A phenylalanine on a loop stands out at this site on the target, a bacteriophage-related protein from Burkholderiales (the sequence may be just one domain). The binder is a helical miniprotein of 82 residues. Structures and outcomes alike are computed, so every effect on binding is a judgment from a predicted interface, never a measurement.

Target sequence: MITLSVPVRNGRLAVIGQALDAGAAGGLLRLYSAPRPDIGQALAEQVLLAEVRLPQPCMGSLEGGRLVFAPIGQALCRRSGVAAWARLCNSDGRWVADLDAGLPESGAEVELSKLQVFAGGAVNVELAELTE

Starting binder: SEEALKDFIEMFESLEKVIEHNPARYKQYLESMDFEKTLKEYQEEKGVKFSEEEIEEFKKVFEERKKKLLEKVKELEEEENQ

A model of the two together, with the target as the first chain:
Amino acid sequence: MITLSVPVRNGRLAVIGQALDAGAAGGLLRLYSAPRPDIGQALAEQVLLAEVRLPQPCMGSLEGGRLVFAPIGQALCRRSGVAAWARLCNSDGRWVADLDAGLPESGAEVELSKLQVFAGGAVNVELAELTE
Amino acid sequence: SEEALKDFIEMFESLEKVIEHNPARYKQYLESMDFEKTLKEYQEEKGVKFSEEEIEEFKKVFEERKKKLLEKVKELEEEENQ
Repeated sequence: MITLSVPVRNGRLAVIGQALDAGAAGGLLRLYSAPRPDIGQALAEQVLLAEVRLPQPCMGSLEGGRLVFAPIGQALCRRSGVAAWARLCNSDGRWVADLDAGLPESGAEVELSKLQVFAGGAVNVELAELTE
Repeated sequence: SEEALKDFIEMFESLEKVIEHNPARYKQYLESMDFEKTLKEYQEEKGVKFSEEEIEEFKKVFEERKKKLLEKVKELEEEENQ
């Protein structure tokens, strides 16, 4: 495992933010049911529960090897289920990063107001962050 | 009514998948789930109010499904310890 300086860690996180911001519209945060896929695995049984457009620019702050997203807000739920993980996508809906989702204080990168969601309802994204 | 029951069942089916993949992470969450809170949030989000008969039906399903998942968590924990 290599040890990276803060400027390099920030630079790597900035690449993720730039990928999300690259299109004419902002990127997307999609909430899914379990399981979170392994790298290189296509989605199969996962249910897309909710989707929300990211702000553009999406980065709220980037310092100390930590990217905190600008406020995201409410995601409208299309299906019922339990949110377990999130996918960040560029404006075209293409995969950029997969993150854990959980309640505040869970240690997940995406913090939600609740995990139980119902079709036609909503859930608030309280915080989203990446740490190198 | 039928839509709400479907929503509750789908929620529990989704919860079963998280339990199967990571029972330790979700055990305490499952134990903390509360019918009255879930029902209140559902009714507020959907803009509906259910009859007492409907509520009793939903509660029965909720508690039965929660109990089954808690039993499943115990079985999975016992298998890991053997």

That phenylalanine is target Phe118, initially surrounded by binder Asp7, Phe8, Met11, Thr38 and Tyr42. Helix 1 of the binder continues past target Val82 to Pro35, while helix 2 reaches target Asp100. Swaps are always in the binder, and each variant is compared with the parent, the best design up to that point.

## Variant 1: Helices 2 and 3

Arg25 to Phe, Tyr29 to Phe, Glu41 to Ala and Tyr42 to Leu are together predicted to be strongly deleterious. The variant cannot be placed reliably on the target. In the parent, Arg25 forms a salt bridge with target Asp100 and a hydrogen bond to the Ala101 backbone, while Tyr29 hydrogen-bonds to target Gln116. Phenylalanine can do none of this, a plausible cost, though no swap is isolated.

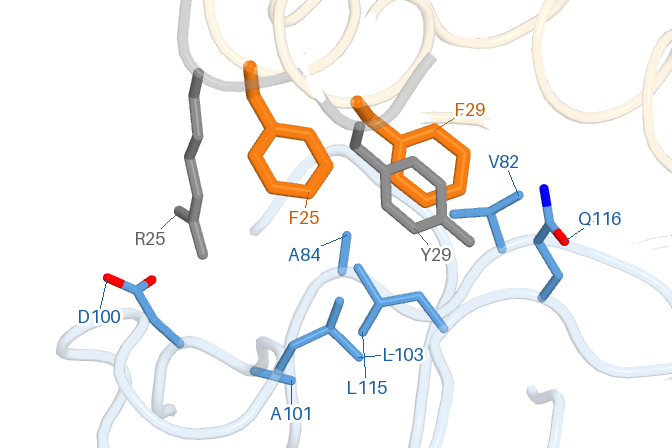
Tyr29 to Phe and Arg25 to Phe near target Asp100, Ala101 and Gln116, with old side chains gray, new ones orange and target residues blue. In every panel, a dashed line is a polar contact in that particular model; the discussion ignores those that don't recur across predictions.

## Variant 2: Positions 21 and 42

With His21 to Leu and Tyr42 to Phe, the design comes out ahead in the prediction and becomes the parent. Both positions keep their partners: 21, in helix 1, lies against target Pro35, and 42, in helix 3, against Phe118. Met11 gains target Gly81, while Asp7 and Val18 lose some packing. Less polar side chains may suit these nonpolar rings, but the credit cannot be divided.

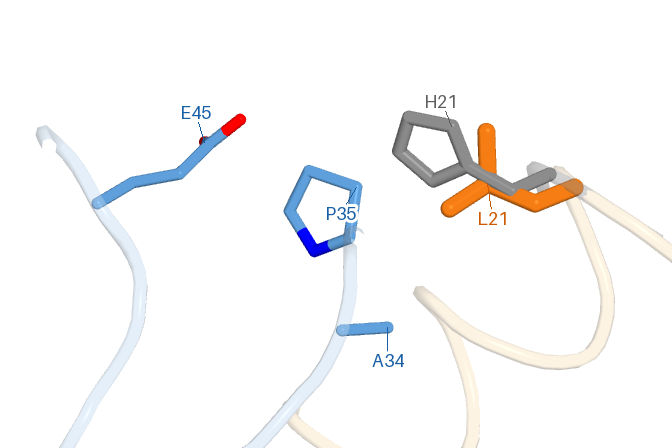
His21 to Leu beside target Ala34 and Pro35.

## Variant 3: Position 45

Glu45 to Asp, in helix 3, is predicted to be strongly beneficial and is carried forward. The shorter acid keeps the salt bridge to target Lys114 and the contact with Gly121, and now also rests against Phe118. Removing one methylene probably gives a snugger fit with less flexibility to lose on binding.

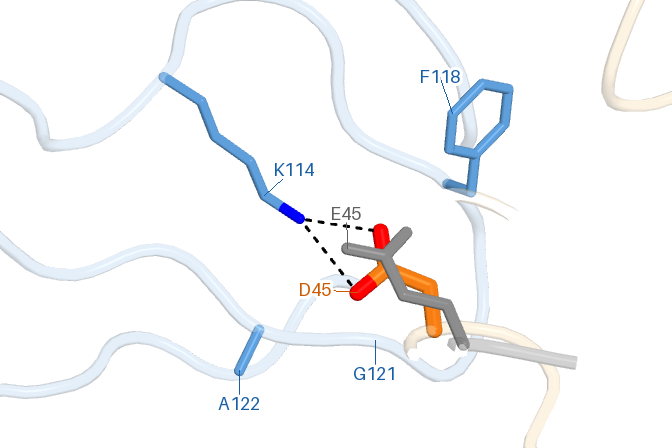
Glu45 to Asp among target Lys114, Phe118 and Gly121.

## Variant 4: Positions 11 and 15

Swapping Met11 to Phe and Leu15 to Phe leaves the design behind in the prediction. These helix 1 rings reach the same target residues as before: Gly81, Val82, Gln116 and Phe118 from position 11, and Val82 from 15. Binder Tyr26 and Tyr29 gain contacts, but hydrogen bonds from Asp7 to target Ser80 and from Thr38 to target Gln116 disappear. The added bulk may shift how the helices sit.

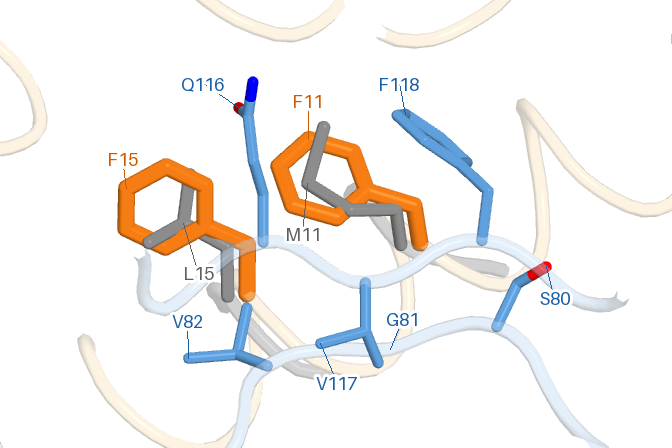
Met11 to Phe and Leu15 to Phe near target Val82, Gln116 and Phe118.

## Variant 5: Helices 1 and 3

Phe8 to His, Glu10 to His, Met11 to Gln and Glu41 to Lys put the design far behind in the prediction. No dependable binding mode emerges. The parent's Phe8 and Met11 both cover target Phe118, so polar replacements probably weaken that hydrophobic cluster. Lys41 could also repel nearby target Lys114.

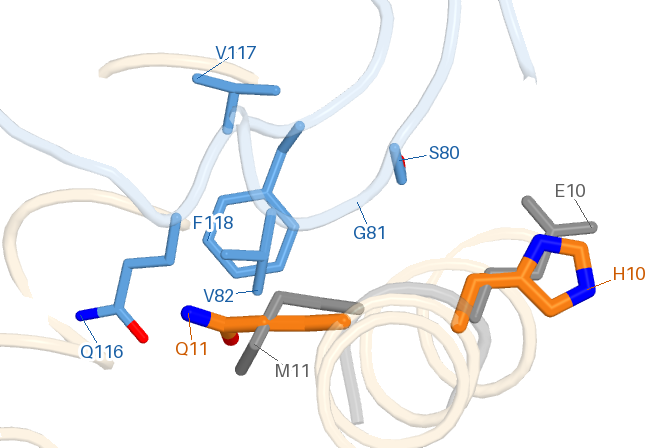
Met11 to Gln and Glu10 to His, laid onto the parent's pose near target Ser80, Gly81 and Phe118.

## Variant 6: Positions 11 and 29

The pairing of Met11 to Phe with Tyr29 to Glu is predicted to be deleterious. Phe11 again keeps methionine's partners. In helix 2, Glu29 trades tyrosine's packing against target Leu103 and Leu115 for a hydrogen bond to Gln116. Binder Glu10 gains a salt bridge to target Arg79, while Asp7 and Lys17 lose contacts. Phe11, shared with variant 4, is a suspect, perhaps because it is stiffer than methionine.

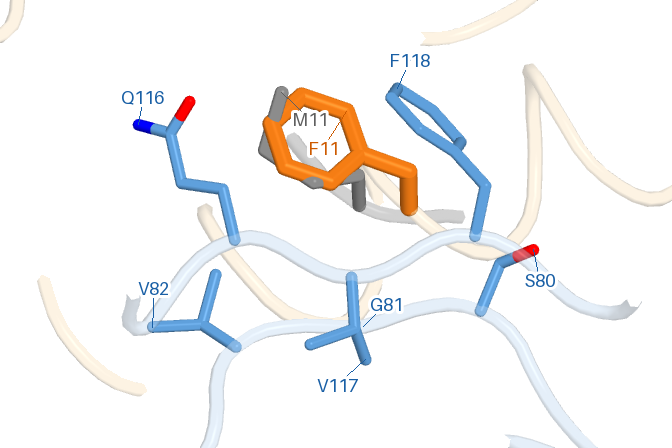
Met11 to Phe beside target Gly81, Val82, Gln116 and Phe118.

## Variant 7: Positions 15 and 45

Leu15 to Ile with Asp45 to Tyr comes out far behind in the prediction. The model finds no trustworthy arrangement of the complex. Tyrosine removes the charge that paired with target Lys114 and puts a large ring where a short side chain fitted against Phe118 and Gly121. Branched Ile15 might also sit less well against target Val82.

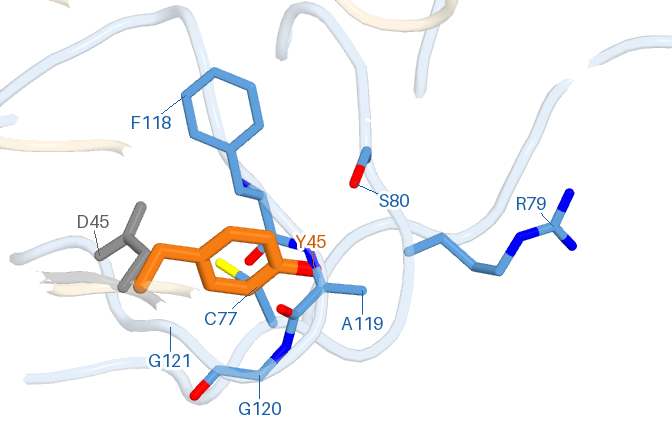
Asp45 to Tyr, laid onto the parent's pose near target Phe118, Ala119 and Gly121.

## Variant 8: Positions 14 and 21

Two helix 1 swaps, Ser14 to Ile and Leu21 to Ile, are predicted to be highly deleterious. The binder's placement becomes uncertain. Ser14 had nestled against target Gly81 and Val82, hydrogen-bonding to the Val82 backbone. Isoleucine lacks the hydroxyl and needs more room, a likelier explanation than the subtler change beside target Pro35.

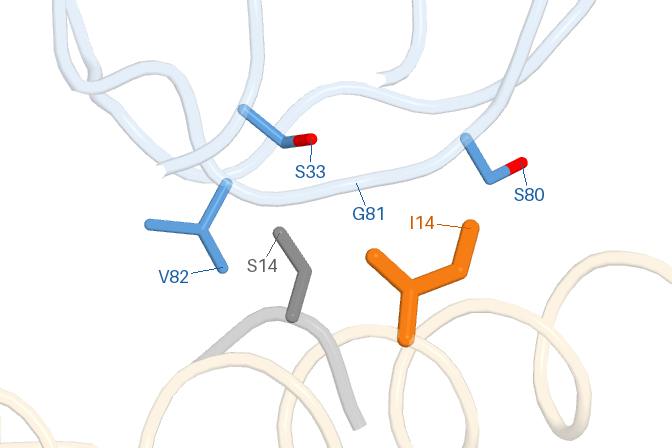
Ser14 to Ile near target Ser80, Gly81 and Val82.

## Variant 9: Position 63

Glu63 to Asp is predicted to be neutral, and the parent stays. This helix 4 position has no consistent contact with the target in either form, so little change is to be expected.

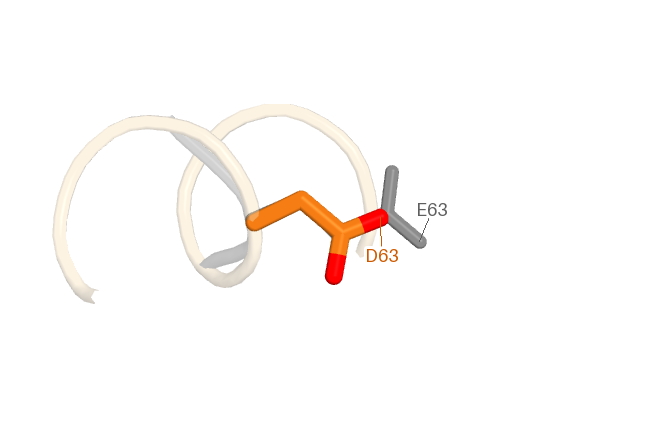
Glu63 to Asp, with no target residue close enough to be drawn.

## Variant 10: Position 8 and helix 3

Combining Phe8 to Met, Glu41 to Tyr, Phe42 to Ile and Lys46 to Tyr sets the design far behind in the prediction. No reliable complex is obtained. The swaps remove the binder's Phe8 and Phe42 rings from around target Phe118, along with the lysine that hydrogen-bonds to the target Ala119 backbone. Any of these losses could matter.

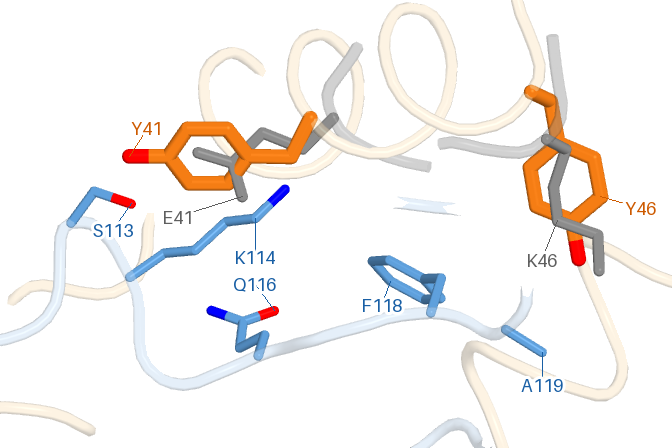
Glu41 to Tyr and Lys46 to Tyr near target Lys114, Phe118 and Ala119.

## Variant 11: Positions 15, 29, 41 and 70

Leu15 to Phe, Tyr29 to Glu, Glu41 to Gln and Leu70 to Gln are jointly predicted to be beneficial, and all pass into the new parent. Phe15 reaches target Gln116 as well as Val82, and Glu29 again exchanges packing for a hydrogen bond to Gln116. Whereas Glu41 only grazed the target, Gln41 lies against Lys114 and Phe118 and hydrogen-bonds to the Gln116 backbone, plausibly because an amide can donate as well as accept. Gln70 is away from the interface.

Elsewhere, binder Glu10 pairs with target Arg79, Met33 meets Gln116 and Thr38 meets Phe118, while Asp7 loses Ser80 and Met11 loses Val82. No swap earns sole credit, but the tolerance of Phe15 and Glu29 here adds to the suspicion on Phe11.

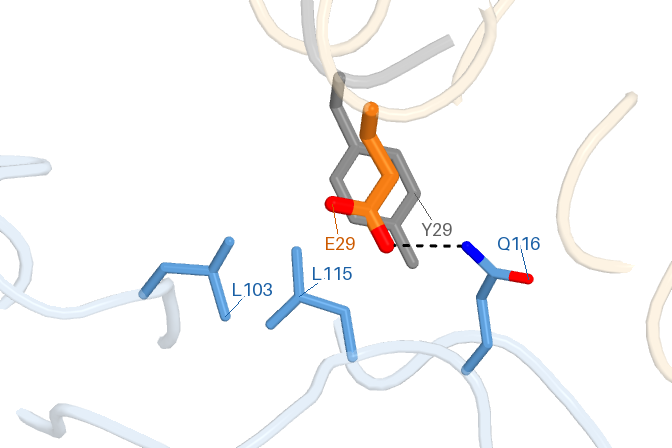
Tyr29 to Glu near target Leu103, Leu115 and Gln116.

## Variant 12: Helix 1 and position 41

The prediction for Asp7 to Trp, Glu10 to Met, Leu21 to Lys and Gln41 to Ser is strongly deleterious. The binder has no convincing position on the target. Met10 cannot form the salt bridge to target Arg79, Lys21 brings charge to nonpolar Pro35, and Ser41 is probably too short to replace glutamine. Trp7 adds bulk at the rim.

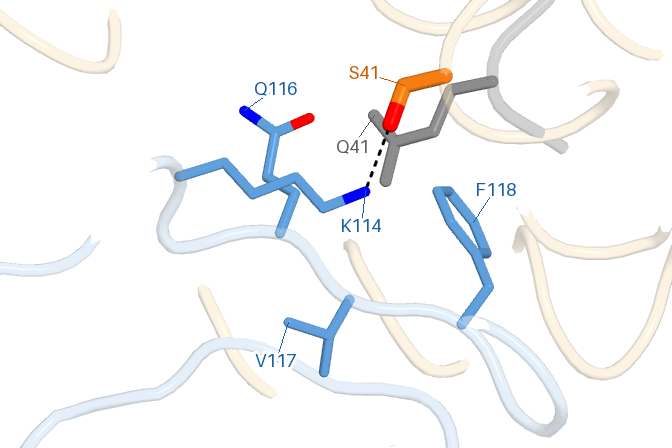
Gln41 to Ser near target Lys114, Gln116 and Phe118.

## Variant 13: Positions 29 and 42

With Glu29 to Lys and Phe42 to Tyr, the design falls far behind in the prediction. Lys29 touches target Leu103 but gives up the hydrogen bond to Gln116. Tyr42 still meets target Phe118, though binder Asp45 no longer does, and Met11 loses target Gly81. Asp7 regains its bond to target Ser80. Either the charge reversal or the restored hydroxyl could be responsible.

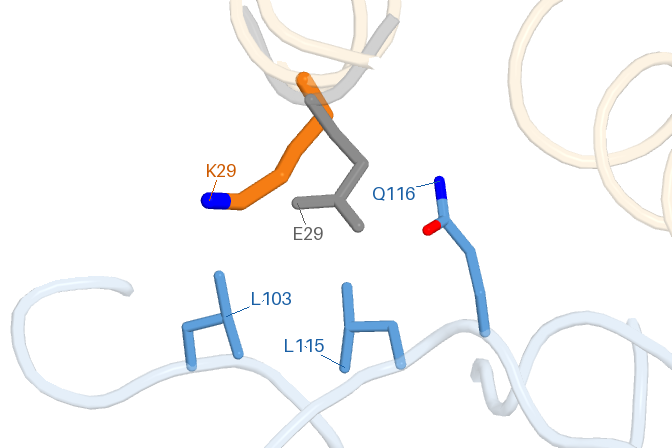
Glu29 to Lys near target Leu103, Leu115 and Gln116.

## Variant 14: Positions 7 and 25

Asp7 to Ser plus Arg25 to Met is predicted to be deleterious. Position 7 only skims the target either way. Met25, however, loses the salt bridge to target Asp100 and the hydrogen bond to the Ala101 backbone, with nothing in return. As in variant 1, the missing arginine is a likely cause.

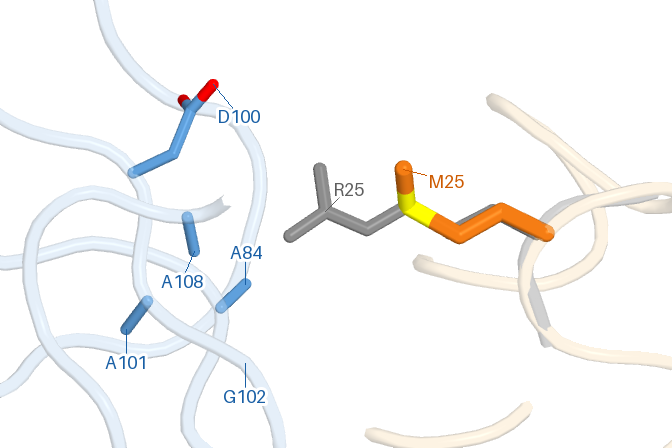
Arg25 to Met near target Asp100 and Ala101.

## Variant 15: Position 42

On its own, Phe42 to Leu is neutral in the prediction, so the parent keeps phenylalanine. Leucine also leans on target Phe118, and binder Asp7 recovers its hydrogen bond to target Ser80. Hydrophobic contact seems sufficient here, without an aromatic ring.

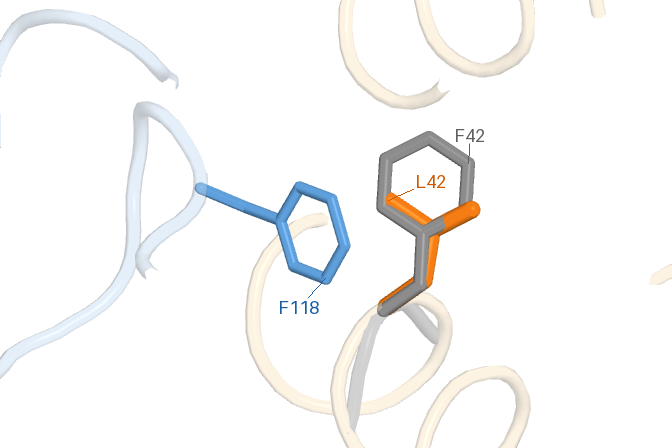
Phe42 to Leu beside target Phe118.

## Variant 16: Positions 10, 14, 29 and 45

Glu10 to Trp, Ser14 to Arg, Glu29 to Thr and Asp45 to Lys come out far behind in the prediction. The model cannot settle on a complex. The acids that engaged target Arg79 and Gln116 are gone, and long cations replace the compact residues beside target Gly81 and Gly121. Crowding and charge may both contribute.

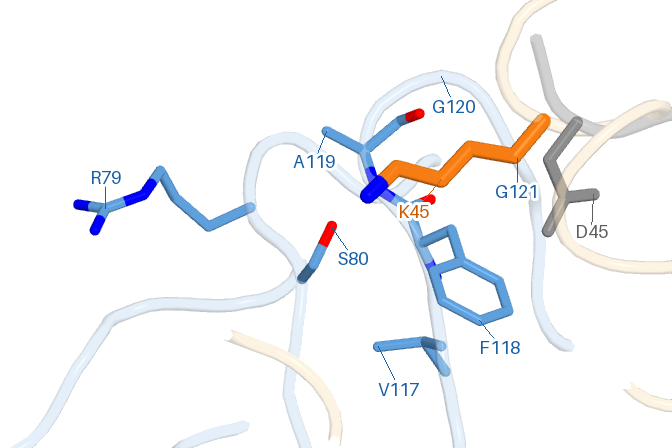
Asp45 to Lys, laid onto the parent's pose near target Phe118, Gly120 and Gly121.

## Variant 17: Positions 7 and 41

Asp7 to Glu with Gln41 to His is predicted to be strongly deleterious. Glu7 stays marginal, like aspartate. His41 loses glutamine's packing against target Lys114 and Phe118 and its bond to the Gln116 backbone, which probably explains the drop. Binder Asp45 regains a salt bridge to target Lys114, absent in this parent, without rescuing the design.

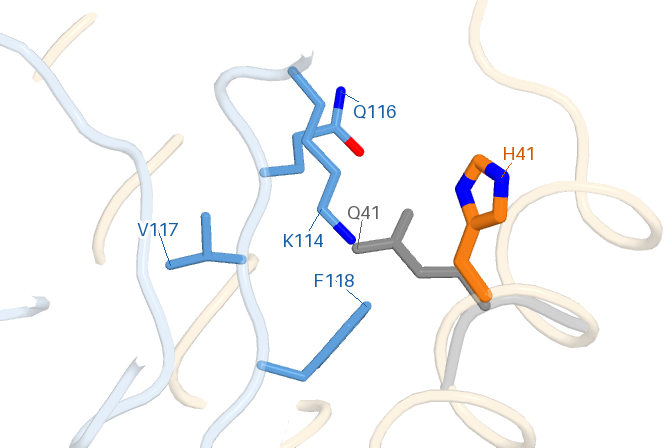
Gln41 to His near target Lys114, Gln116 and Phe118.

## What the predictions favor

Variant 11 is the best overall, far ahead of the start in the prediction and with a confidently modelled interface. It carries Phe15, Leu21, Glu29, Gln41, Phe42, Asp45 and Gln70.

Final binder: SEEALKDFIEMFESFEKVIELNPARYKQELESMDFEKTLKQFQEDKGVKFSEEEIEEFKKVFEERKKKLQEKVKELEEEENQ

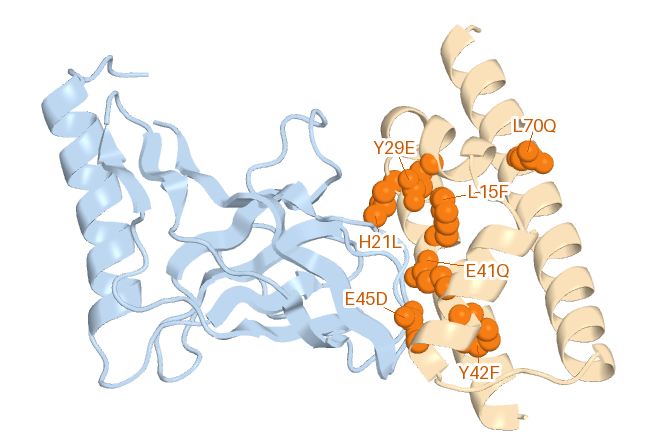
The whole final complex, with the target pale blue, the binder pale orange and side chains that differ from the start as orange spheres.

The predictions favor enclosing target Phe118 with binder Phe8, flexible Met11, and Phe or Leu at 42. Short Asp45, beside target Phe118 and Gly121, is the only gain traced to a single swap. On evidence from combined swaps, helix 1 suits a small hydrogen-bonding Ser14 and a hydrophobic Phe15 at target Val82, and Leu21 at Pro35.

Around this core, the favored polar pairings are binder Arg25 with target Asp100, Glu10 with Arg79, Glu29 and Gln41 with Gln116, and Lys46 with the Ala119 backbone. The choices to avoid, all seen only in combinations, are polar residues at 8 and 11, a ring at 11, bulk at 14 or 45, lysine at 29, histidine at 41 and the loss of Arg25.